# Side-chain swaps in a minibinder designed against an MmcQ/YjbR family protein

The target was an MmcQ/YjbR family DNA-binding protein from Actinomycetes.

Target sequence: MITPDDVRRLALALPETTQGTHFRNIAFKVRGRSFAGLEGDTHVTLSLGEEEVRAAVADETGIEEIRRSDRPIGIRVDLGAIAPDRFARLIELSWRHAAPKRLVTEYEHR

Starting binder sequence: MSKLEIKLDREEEGDKVWYMVRVKLNGKQRTIIFKFDKKDPEYSKIELEGFKKDLKRVFKSLGADESDLKERKKLIKIIEKEKKEVLSQ

Modelled complex:
């Protein structure tokens, strides 16, 4: 049920988020750091910390790990398999992972 | 009944060349990302070693058999050639 427009809306609602490209896909960045990527209309990649990746993958259906440098660094999410409220929480979590601490603190005090 | 599928994508961005490797086996998929830097051979060496470690973990986690390990070796050779090519530019 989650569309590419839903993904764009959710990502761009987060502070100082801009849209760019990565591997010919739409990518969302905060202060130059990519935290989310839209793969066609079926999947989104989200940058996360190792513990966050483990937790998300353990809940399982439609979530697969992304690795770099001998560690998990993110997840690949099937937009057709994930609940919208869970996806919204995951994309916010990826933004928190990528954003400067000062910006995260300001967001939390809104 | 499963068939090993490997997809390699490449994107050049100035002095950096990014790679995305997607491995599908037994109905599951895993993704590995890494890059080489044309101006930094030591960084590129470290990225290659990280890729090899990630690839080993990915093949194991997907249930790869002995025939699949031949394909892993072939992929490693392709990436080693890519590193050499990138650093020669």
């Amino acid at each position: 049920m989650i569309t590419p427009d839903d993904v764009r809306r959710l990502a761009l609602a987060l502070p100082e988020t801009t849209q760019g490209t990565h591997f010919r896909n739409i990518a969302f960045k905060v202060r130059g750091r990519s935290f989310a990527g839209l793969e066609g209309d079926t999947h989104v990649t989200l940058s996360l910390g190792e513990e966050e990746v483990r937790a998300a993958v353990a809940d399982e259906t439609g979530i697969e790990e992304i690795r770099r440098s001998d560690r998990p660094i993110g997840i690949r999410v099937d937009l057709g398999a994930i609940a919208p409220d869970r996806f919204a929480r995951l994309i916010e979590l990826s933004w928190r992972h990528a954003a400067p601490k000062r910006l995260v603190t300001e967001y939390e005090h809104r | 009944m499963s068939k090993l599928e490997i997809k390699l994508d490449r994107e050049e961005e100035g002095d950096k060349v990014w790679y995305m490797v997607r491995v599908k086996l037994n109905g599951k998929q895993r993704t590995i990302i890494f890059k080489f830097d044309k101006k930094d051979p030591e960084y590129s060496k470290i990225e290659l070693e990280g890729f090899k470690k990630d690839l080993k973990r990915v093949f194991k986690s997907l249930g790869a058999d002995e025939s699949d390990l031949k394909e892993r070796k072939k992929l490693i050779k392709i990436i080693e050639k890519e590193k050499k090519e990138v650093l020669s530019q």

All structures and binding outcomes described here were computed, and none was measured.

1. The predicted effect of E11Q+W18G on binding, judged against the starting design, was an improvement. On binder strand 1, Gln11 lay against target Phe23 and hydrogen-bonded to its backbone, as Glu11 had. On strand 2, Trp18 had contacted target Phe23 and Arg68, whereas Gly18 only grazed Phe23. Removing a charge or a bulky ring may have helped, but the contacts did not explain the gain. This mutant became the current lead.

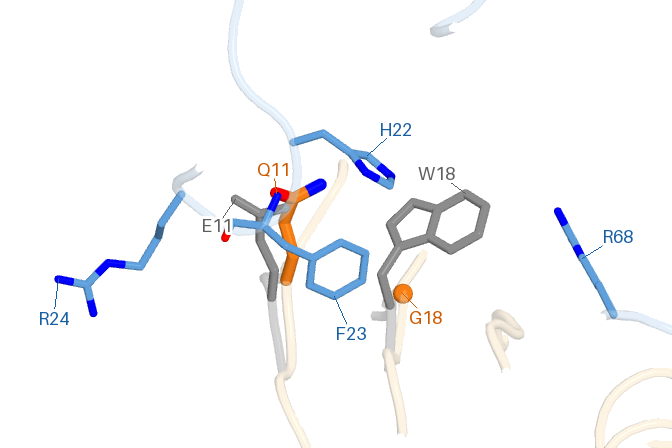
E11Q+W18G, with old side chains in gray, new ones in orange, and target His22, Phe23, Arg24 and Arg68 in blue. Dashes in these pictures mark polar contacts in a single prediction; the text follows the consensus of the predictions, so the two can differ.

2. With D9V+R22H in place, predicted binding was about the same as for the current lead. Val9, on strand 1, lost the contact of Asp9 with target Phe23. On strand 2, Arg22 had formed a salt bridge with target Glu39, while His22 rested against target Arg76 instead. Losses and gains may have offset each other, and neither swap was kept.

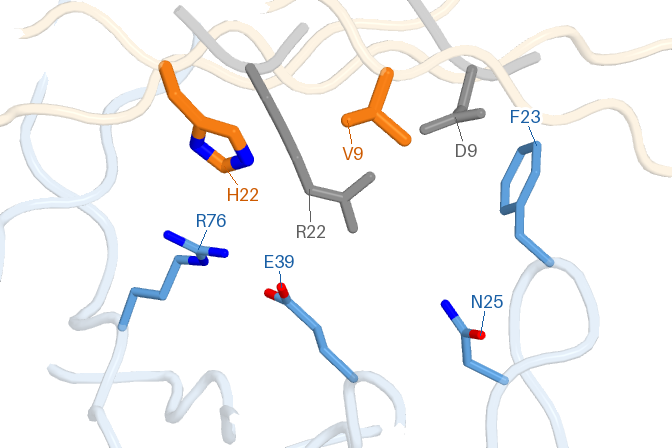
D9V+R22H near target Phe23, Asn25, Glu39 and Arg76.

3. M20W+I32Y was evaluated for its effect on binding, and the prediction was strongly unfavorable. Binder Met20, on strand 2, had leaned on target Phe23, and Ile32, on strand 3, had only brushed target Arg67. The mutant could not be placed reliably on the target, leaving no new contacts to interpret, and it was discarded.

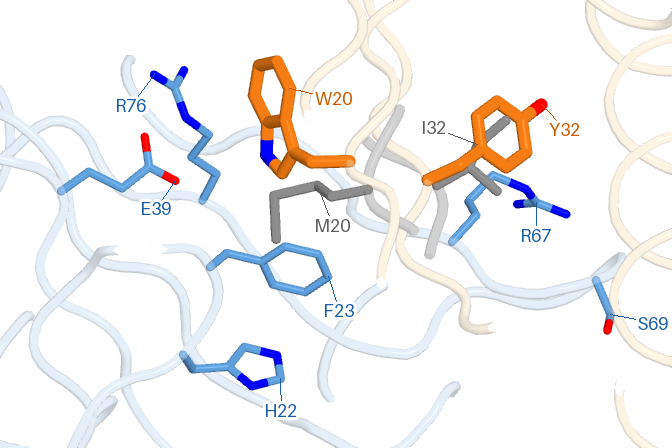
M20W+I32Y with target His22, Phe23, Glu39, Arg67, Ser69 and Arg76.

4. With I32Y alone, computed binding came out much weaker than for the current lead. Tyr32 made fuller contact with target Arg67 than isoleucine had, but binder Lys53 lost contact with target Asp70, and binder Asp54 shifted from target Arg68 toward Ser69 and Asp70. Replacing the isoleucine may have disturbed the seating of helix 1, which carried both binder residues. The swap was dropped.

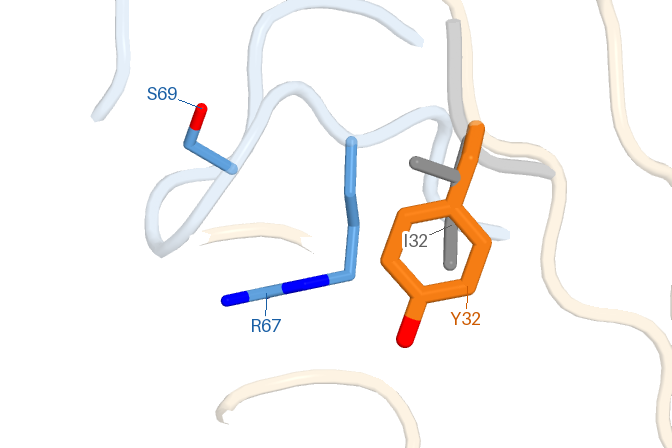
I32Y beside target Arg67 and Ser69.

5. The modelled effect of K35Y+D54Q on binding, relative to the current lead, was a large reduction. On strand 3, Tyr35 set a ring against target Arg68, where Lys35 had placed a like charge. Binder Asp54 had formed a salt bridge with target Arg67 and hydrogen bonds to the backbone of Ser69 and Asp70. Gln54 still hydrogen-bonded in this region but could not pair charges, and the salt bridge from binder Arg57 to target Asp70 also disappeared. These lost ion pairs were a plausible cause, although the swaps were not separated. Neither was retained.

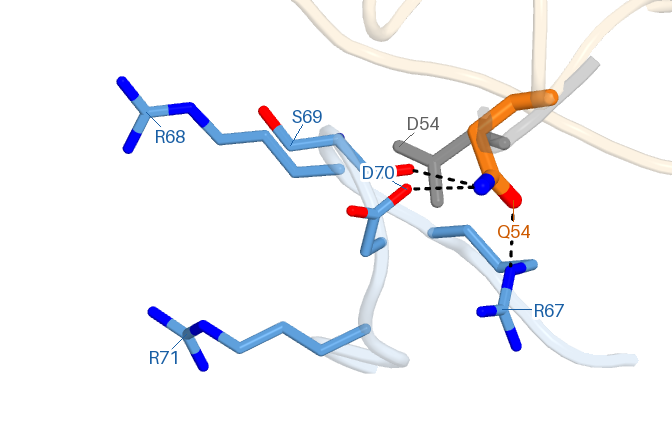
D54Q beside target residues Arg67 to Arg71.

6. With D54W in place, binding was predicted to be far weaker than for the current lead. Trp54 lay against target Arg67 without the aspartate's salt bridge or backbone hydrogen bonds, and binder Lys53 and Arg57 both disengaged from target Asp70. This single swap suggested that the target loop favored a small carboxylate, able to accept hydrogen bonds while pairing with the arginine. Asp54 stayed.

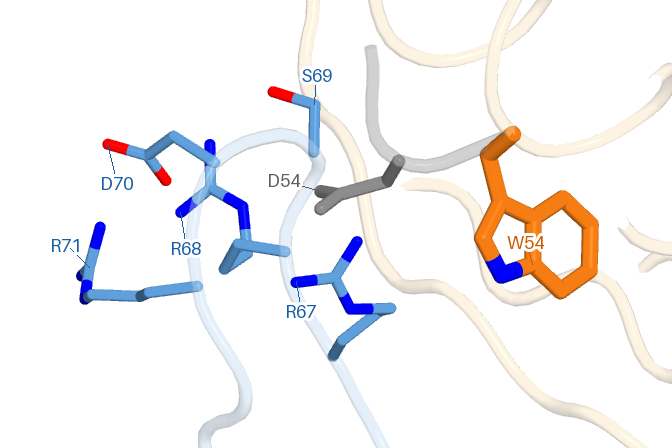
D54W beside target residues Arg67 to Arg71.

7. D54Y+R57N was assessed for its effect on binding, and the prediction was strongly unfavorable. These helix swaps removed the charges that had paired binder Asp54 with target Arg67 and binder Arg57 with target Asp70. No dependable bound arrangement emerged, so the role of those losses could only be inferred. The current lead was unchanged.

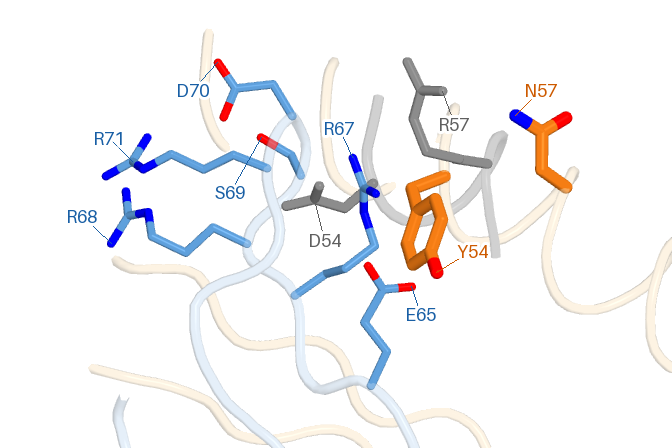
D54Y+R57N with target Glu65 and Arg67 to Arg71.

8. With I33Y, predicted binding came out stronger than for the current lead. On strand 3, Ile33 had touched target Arg68 and Ile73. Tyr33 reached target His22, Phe23, Ile66 and Arg68 and preserved the main-chain hydrogen bond to Arg67. The broad ring probably helped by spanning two separate segments of the target chain. Although the salt bridges from binder Arg22 to target Glu39 and from binder Arg57 to target Asp70 were lost, this mutant became the current lead.

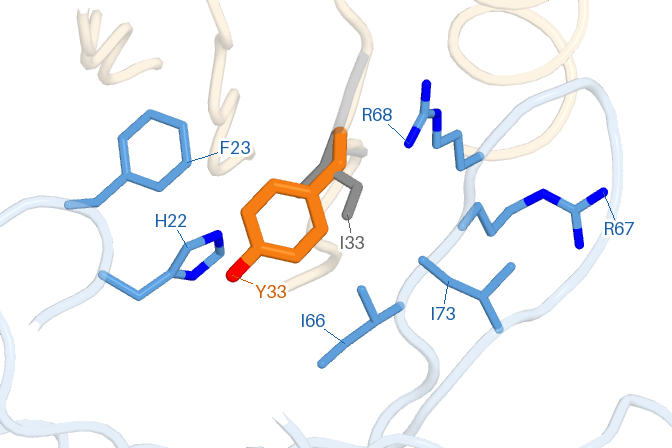
I33Y among target His22, Phe23, Ile66, Arg67, Arg68 and Ile73.

9. The computed effect of K28H+D54S on binding, judged against the current lead, was a large reduction. His28, on strand 3, hydrogen-bonded to target Glu64, which Lys28 had scarcely reached. Binder Ser54 hydrogen-bonded to target Arg67 and the Ser69 backbone but lacked the salt bridge and the bond to the Asp70 backbone. As with glutamine, polarity without charge appeared insufficient, though a cost from His28 could not be excluded. Both swaps were dropped.

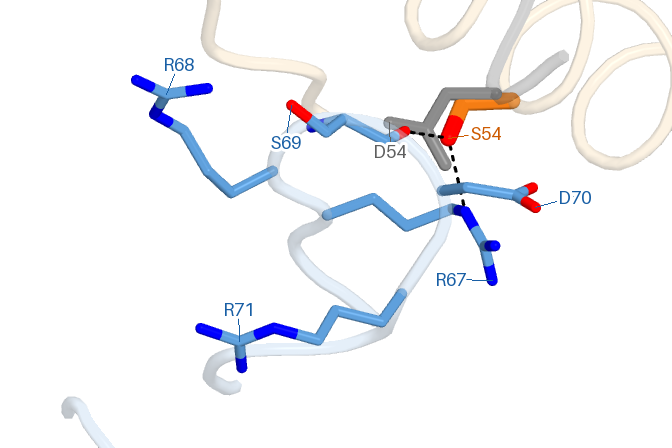
D54S beside target residues Arg67 to Arg71.

10. With Y33E+K53H in place, modelled binding was weaker than for the current lead. His53, on helix 1, contacted target Asp70 as lysine had. Binder Glu33 kept the main-chain bond to target Arg67 but gave up all the packing of the tyrosine ring. That loss seemed the likelier cause, since a carboxylate is poorly suited to covering nonpolar groups such as target Phe23 and Ile66. The mutant was set aside.

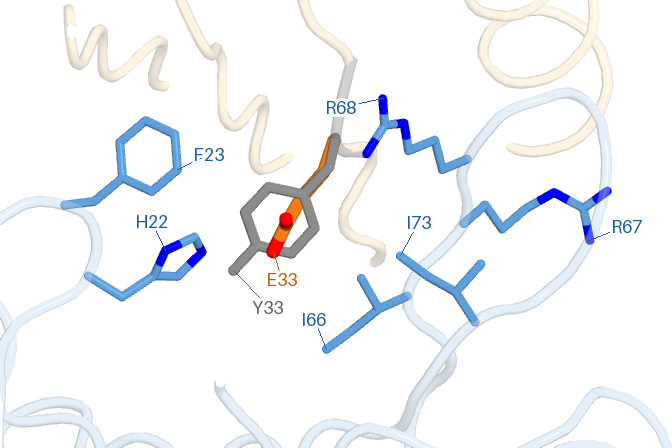
Y33E among target His22, Phe23, Ile66, Arg67, Arg68 and Ile73.

11. R10L+I32W was evaluated for its effect on binding, and the computed verdict was strongly unfavorable. On strand 1, both Arg10 and Leu10 only skimmed target Phe23. Binder Trp32 gained contact with target Arg67, but binder Tyr33 and Asp54 no longer packed against target Arg68, nor binder Lys53 against target Asp70. The resemblance to I32Y pointed to position 32, and neither swap was kept.

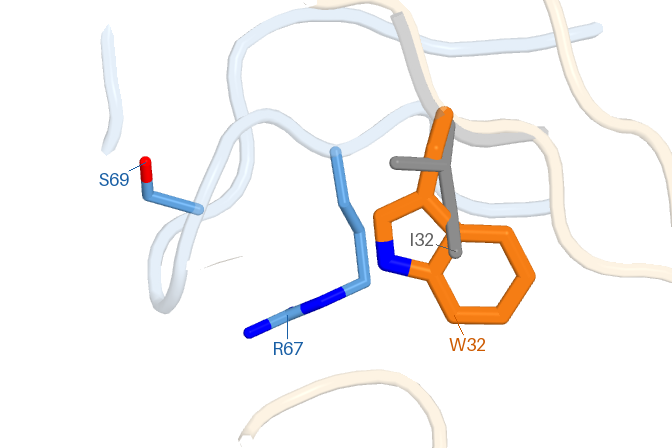
I32W beside target Arg67 and Ser69.

12. With Q29L+R57Y, computed binding came out stronger than for the current lead. Leu29, on strand 3, kept a hydrogen bond from its backbone to target Glu64 but lost the glutamine's contact with target Arg76. Binder Arg22 now lay against Arg76 and regained its salt bridge with target Glu39. Binder Tyr57 covered target Arg67 as Arg57 had, without bringing two positive charges together. Either the relieved repulsion or the restored bridge could have contributed, and both swaps entered the current lead.

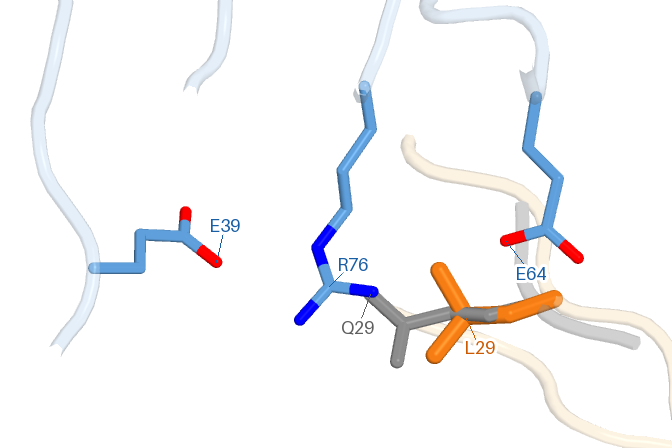
Q29L near target Glu39, Glu64 and Arg76.

13. The predicted effect of R22V+F34I on binding, relative to the current lead, was a large reduction. Binder Val22 made no lasting target contact, forfeiting those of arginine with Glu39 and Arg76. On strand 3, Phe34 had grazed target Arg68, and Ile34 lost even that. Because mutants 2 and 8 had tolerated losing the Glu39 bridge, altered packing within the binder may also have mattered. The mutant was discarded.

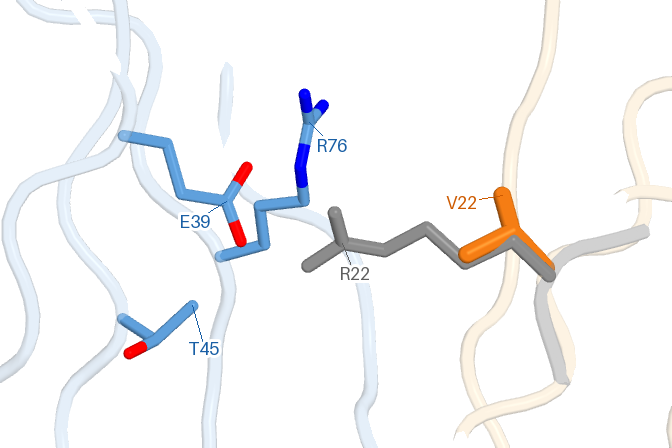
R22V near target Glu39, Thr45 and Arg76.

14. With Y57Q+V58W in place, binding was expected to be far weaker than for the current lead. On helix 1, Tyr57 had covered target Arg67 and Val58 had touched it lightly, but neither replacement held a stable target contact. Binder Asp54 also lost its packing against target Arg68 and its bond to the Ser69 backbone. The missing tyrosine ring, or a helix displaced by tryptophan, could have been responsible. Neither swap was retained.

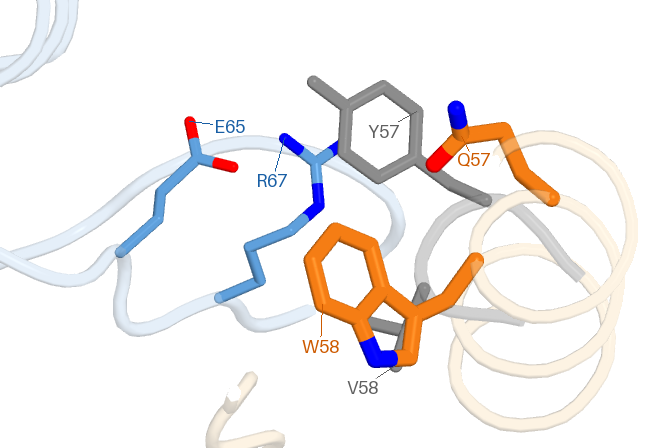
Y57Q+V58W near target Glu65 and Arg67.

15. Y19Q+R22M was assessed for its effect on binding, and the prediction was strongly unfavorable. On strand 2, Gln19 remained as marginal to target Phe23 as Tyr19 had been. Binder Met22 still met target Arg76 but could not pair with Glu39, and binder Tyr33 lost contact with target Arg68. These changes did not clearly account for so large a drop, and Tyr19 may have supported the binder's fold. The current lead stood.

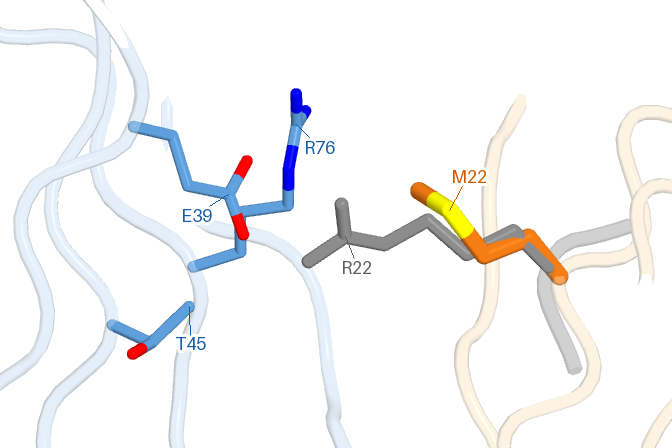
R22M near target Glu39, Thr45 and Arg76.

16. With I32Q, modelled binding came out much weaker than for the current lead. Gln32, like Ile32, hardly touched target Arg67, and the only new contact joined binder Leu29 to target Arg76, so the interface offered no explanation. Side chains alternate sides along a strand, and with binder Thr31 and Tyr33 facing the target, Ile32 probably served the binder's core. A snug nonpolar site there would be consistent with the tyrosine, tryptophan and glutamine results alike. Ile32 stayed.

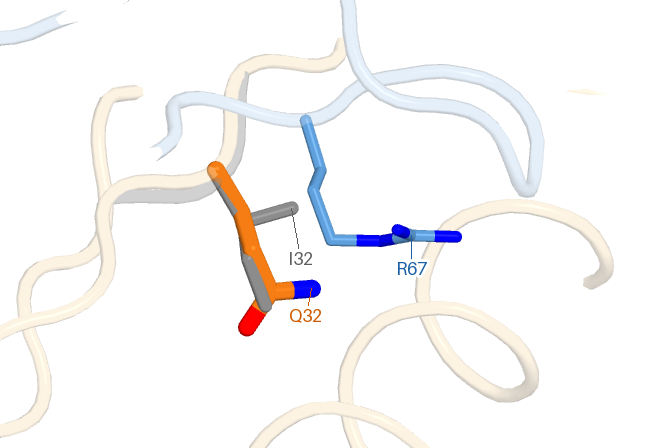
I32Q beside target Arg67.

17. The computed effect of Q11R on binding, judged against the current lead, was a reduction. Arg11 lay against target His22 and Phe23 but lacked the hydrogen bond to the Phe23 backbone that both glutamate and glutamine had made. Binder Leu29 also lost its backbone bond to target Glu64. The added packing apparently did not compensate, and Gln11 was retained.

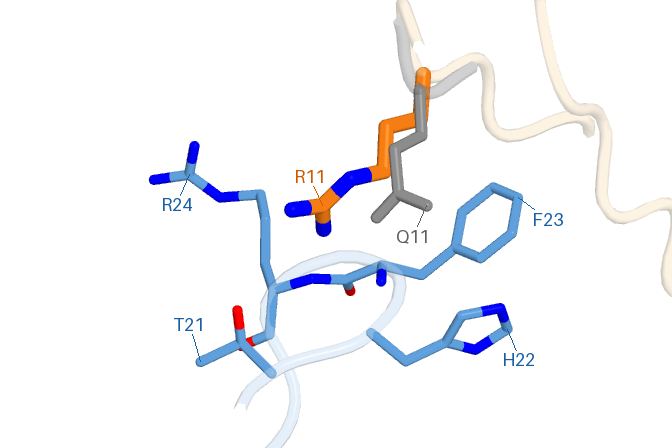
Q11R near target Thr21, His22, Phe23 and Arg24.

The best design overall was mutant 12, which carried E11Q+W18G+Q29L+I33Y+R57Y. Its predicted binding was far better than that of the starting design, and its interface was modelled with confidence.

Final binder sequence: MSKLEIKLDRQEEGDKVGYMVRVKLNGKLRTIYFKFDKKDPEYSKIELEGFKKDLKYVFKSLGADESDLKERKKLIKIIEKEKKEVLSQ

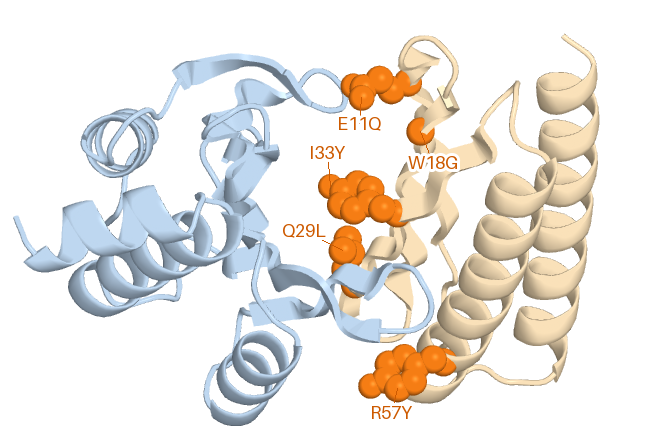
The final complex, with the target in pale blue, the binder in pale orange and side chains that differ from the start as orange spheres.

The predictions favored a binder whose strand 3 paired, through the backbone of Thr31 and Tyr33, with target Glu65 and Arg67. They also favored an aromatic ring at binder position 33, spanning target His22, Phe23, Ile66 and Arg68, and aspartate at position 54, engaging target Arg67 and the following loop. Binder Tyr43 and Glu47, which were never varied, added a hydrogen bond and a salt bridge to target Arg68.

With less certainty, since most of the evidence came from paired swaps, the predictions favored a side chain at binder position 11 that hydrogen-bonded to the target Phe23 backbone, an uncharged ring at 57 against target Arg67, and arginine at 22 near target Glu39, although histidine was tolerated there in an earlier design. They argued against replacing binder Asp54 or Ile32, placing glutamate at 33 or arginine at 11, and assuming that a nonpolar residue with little target contact was free to change.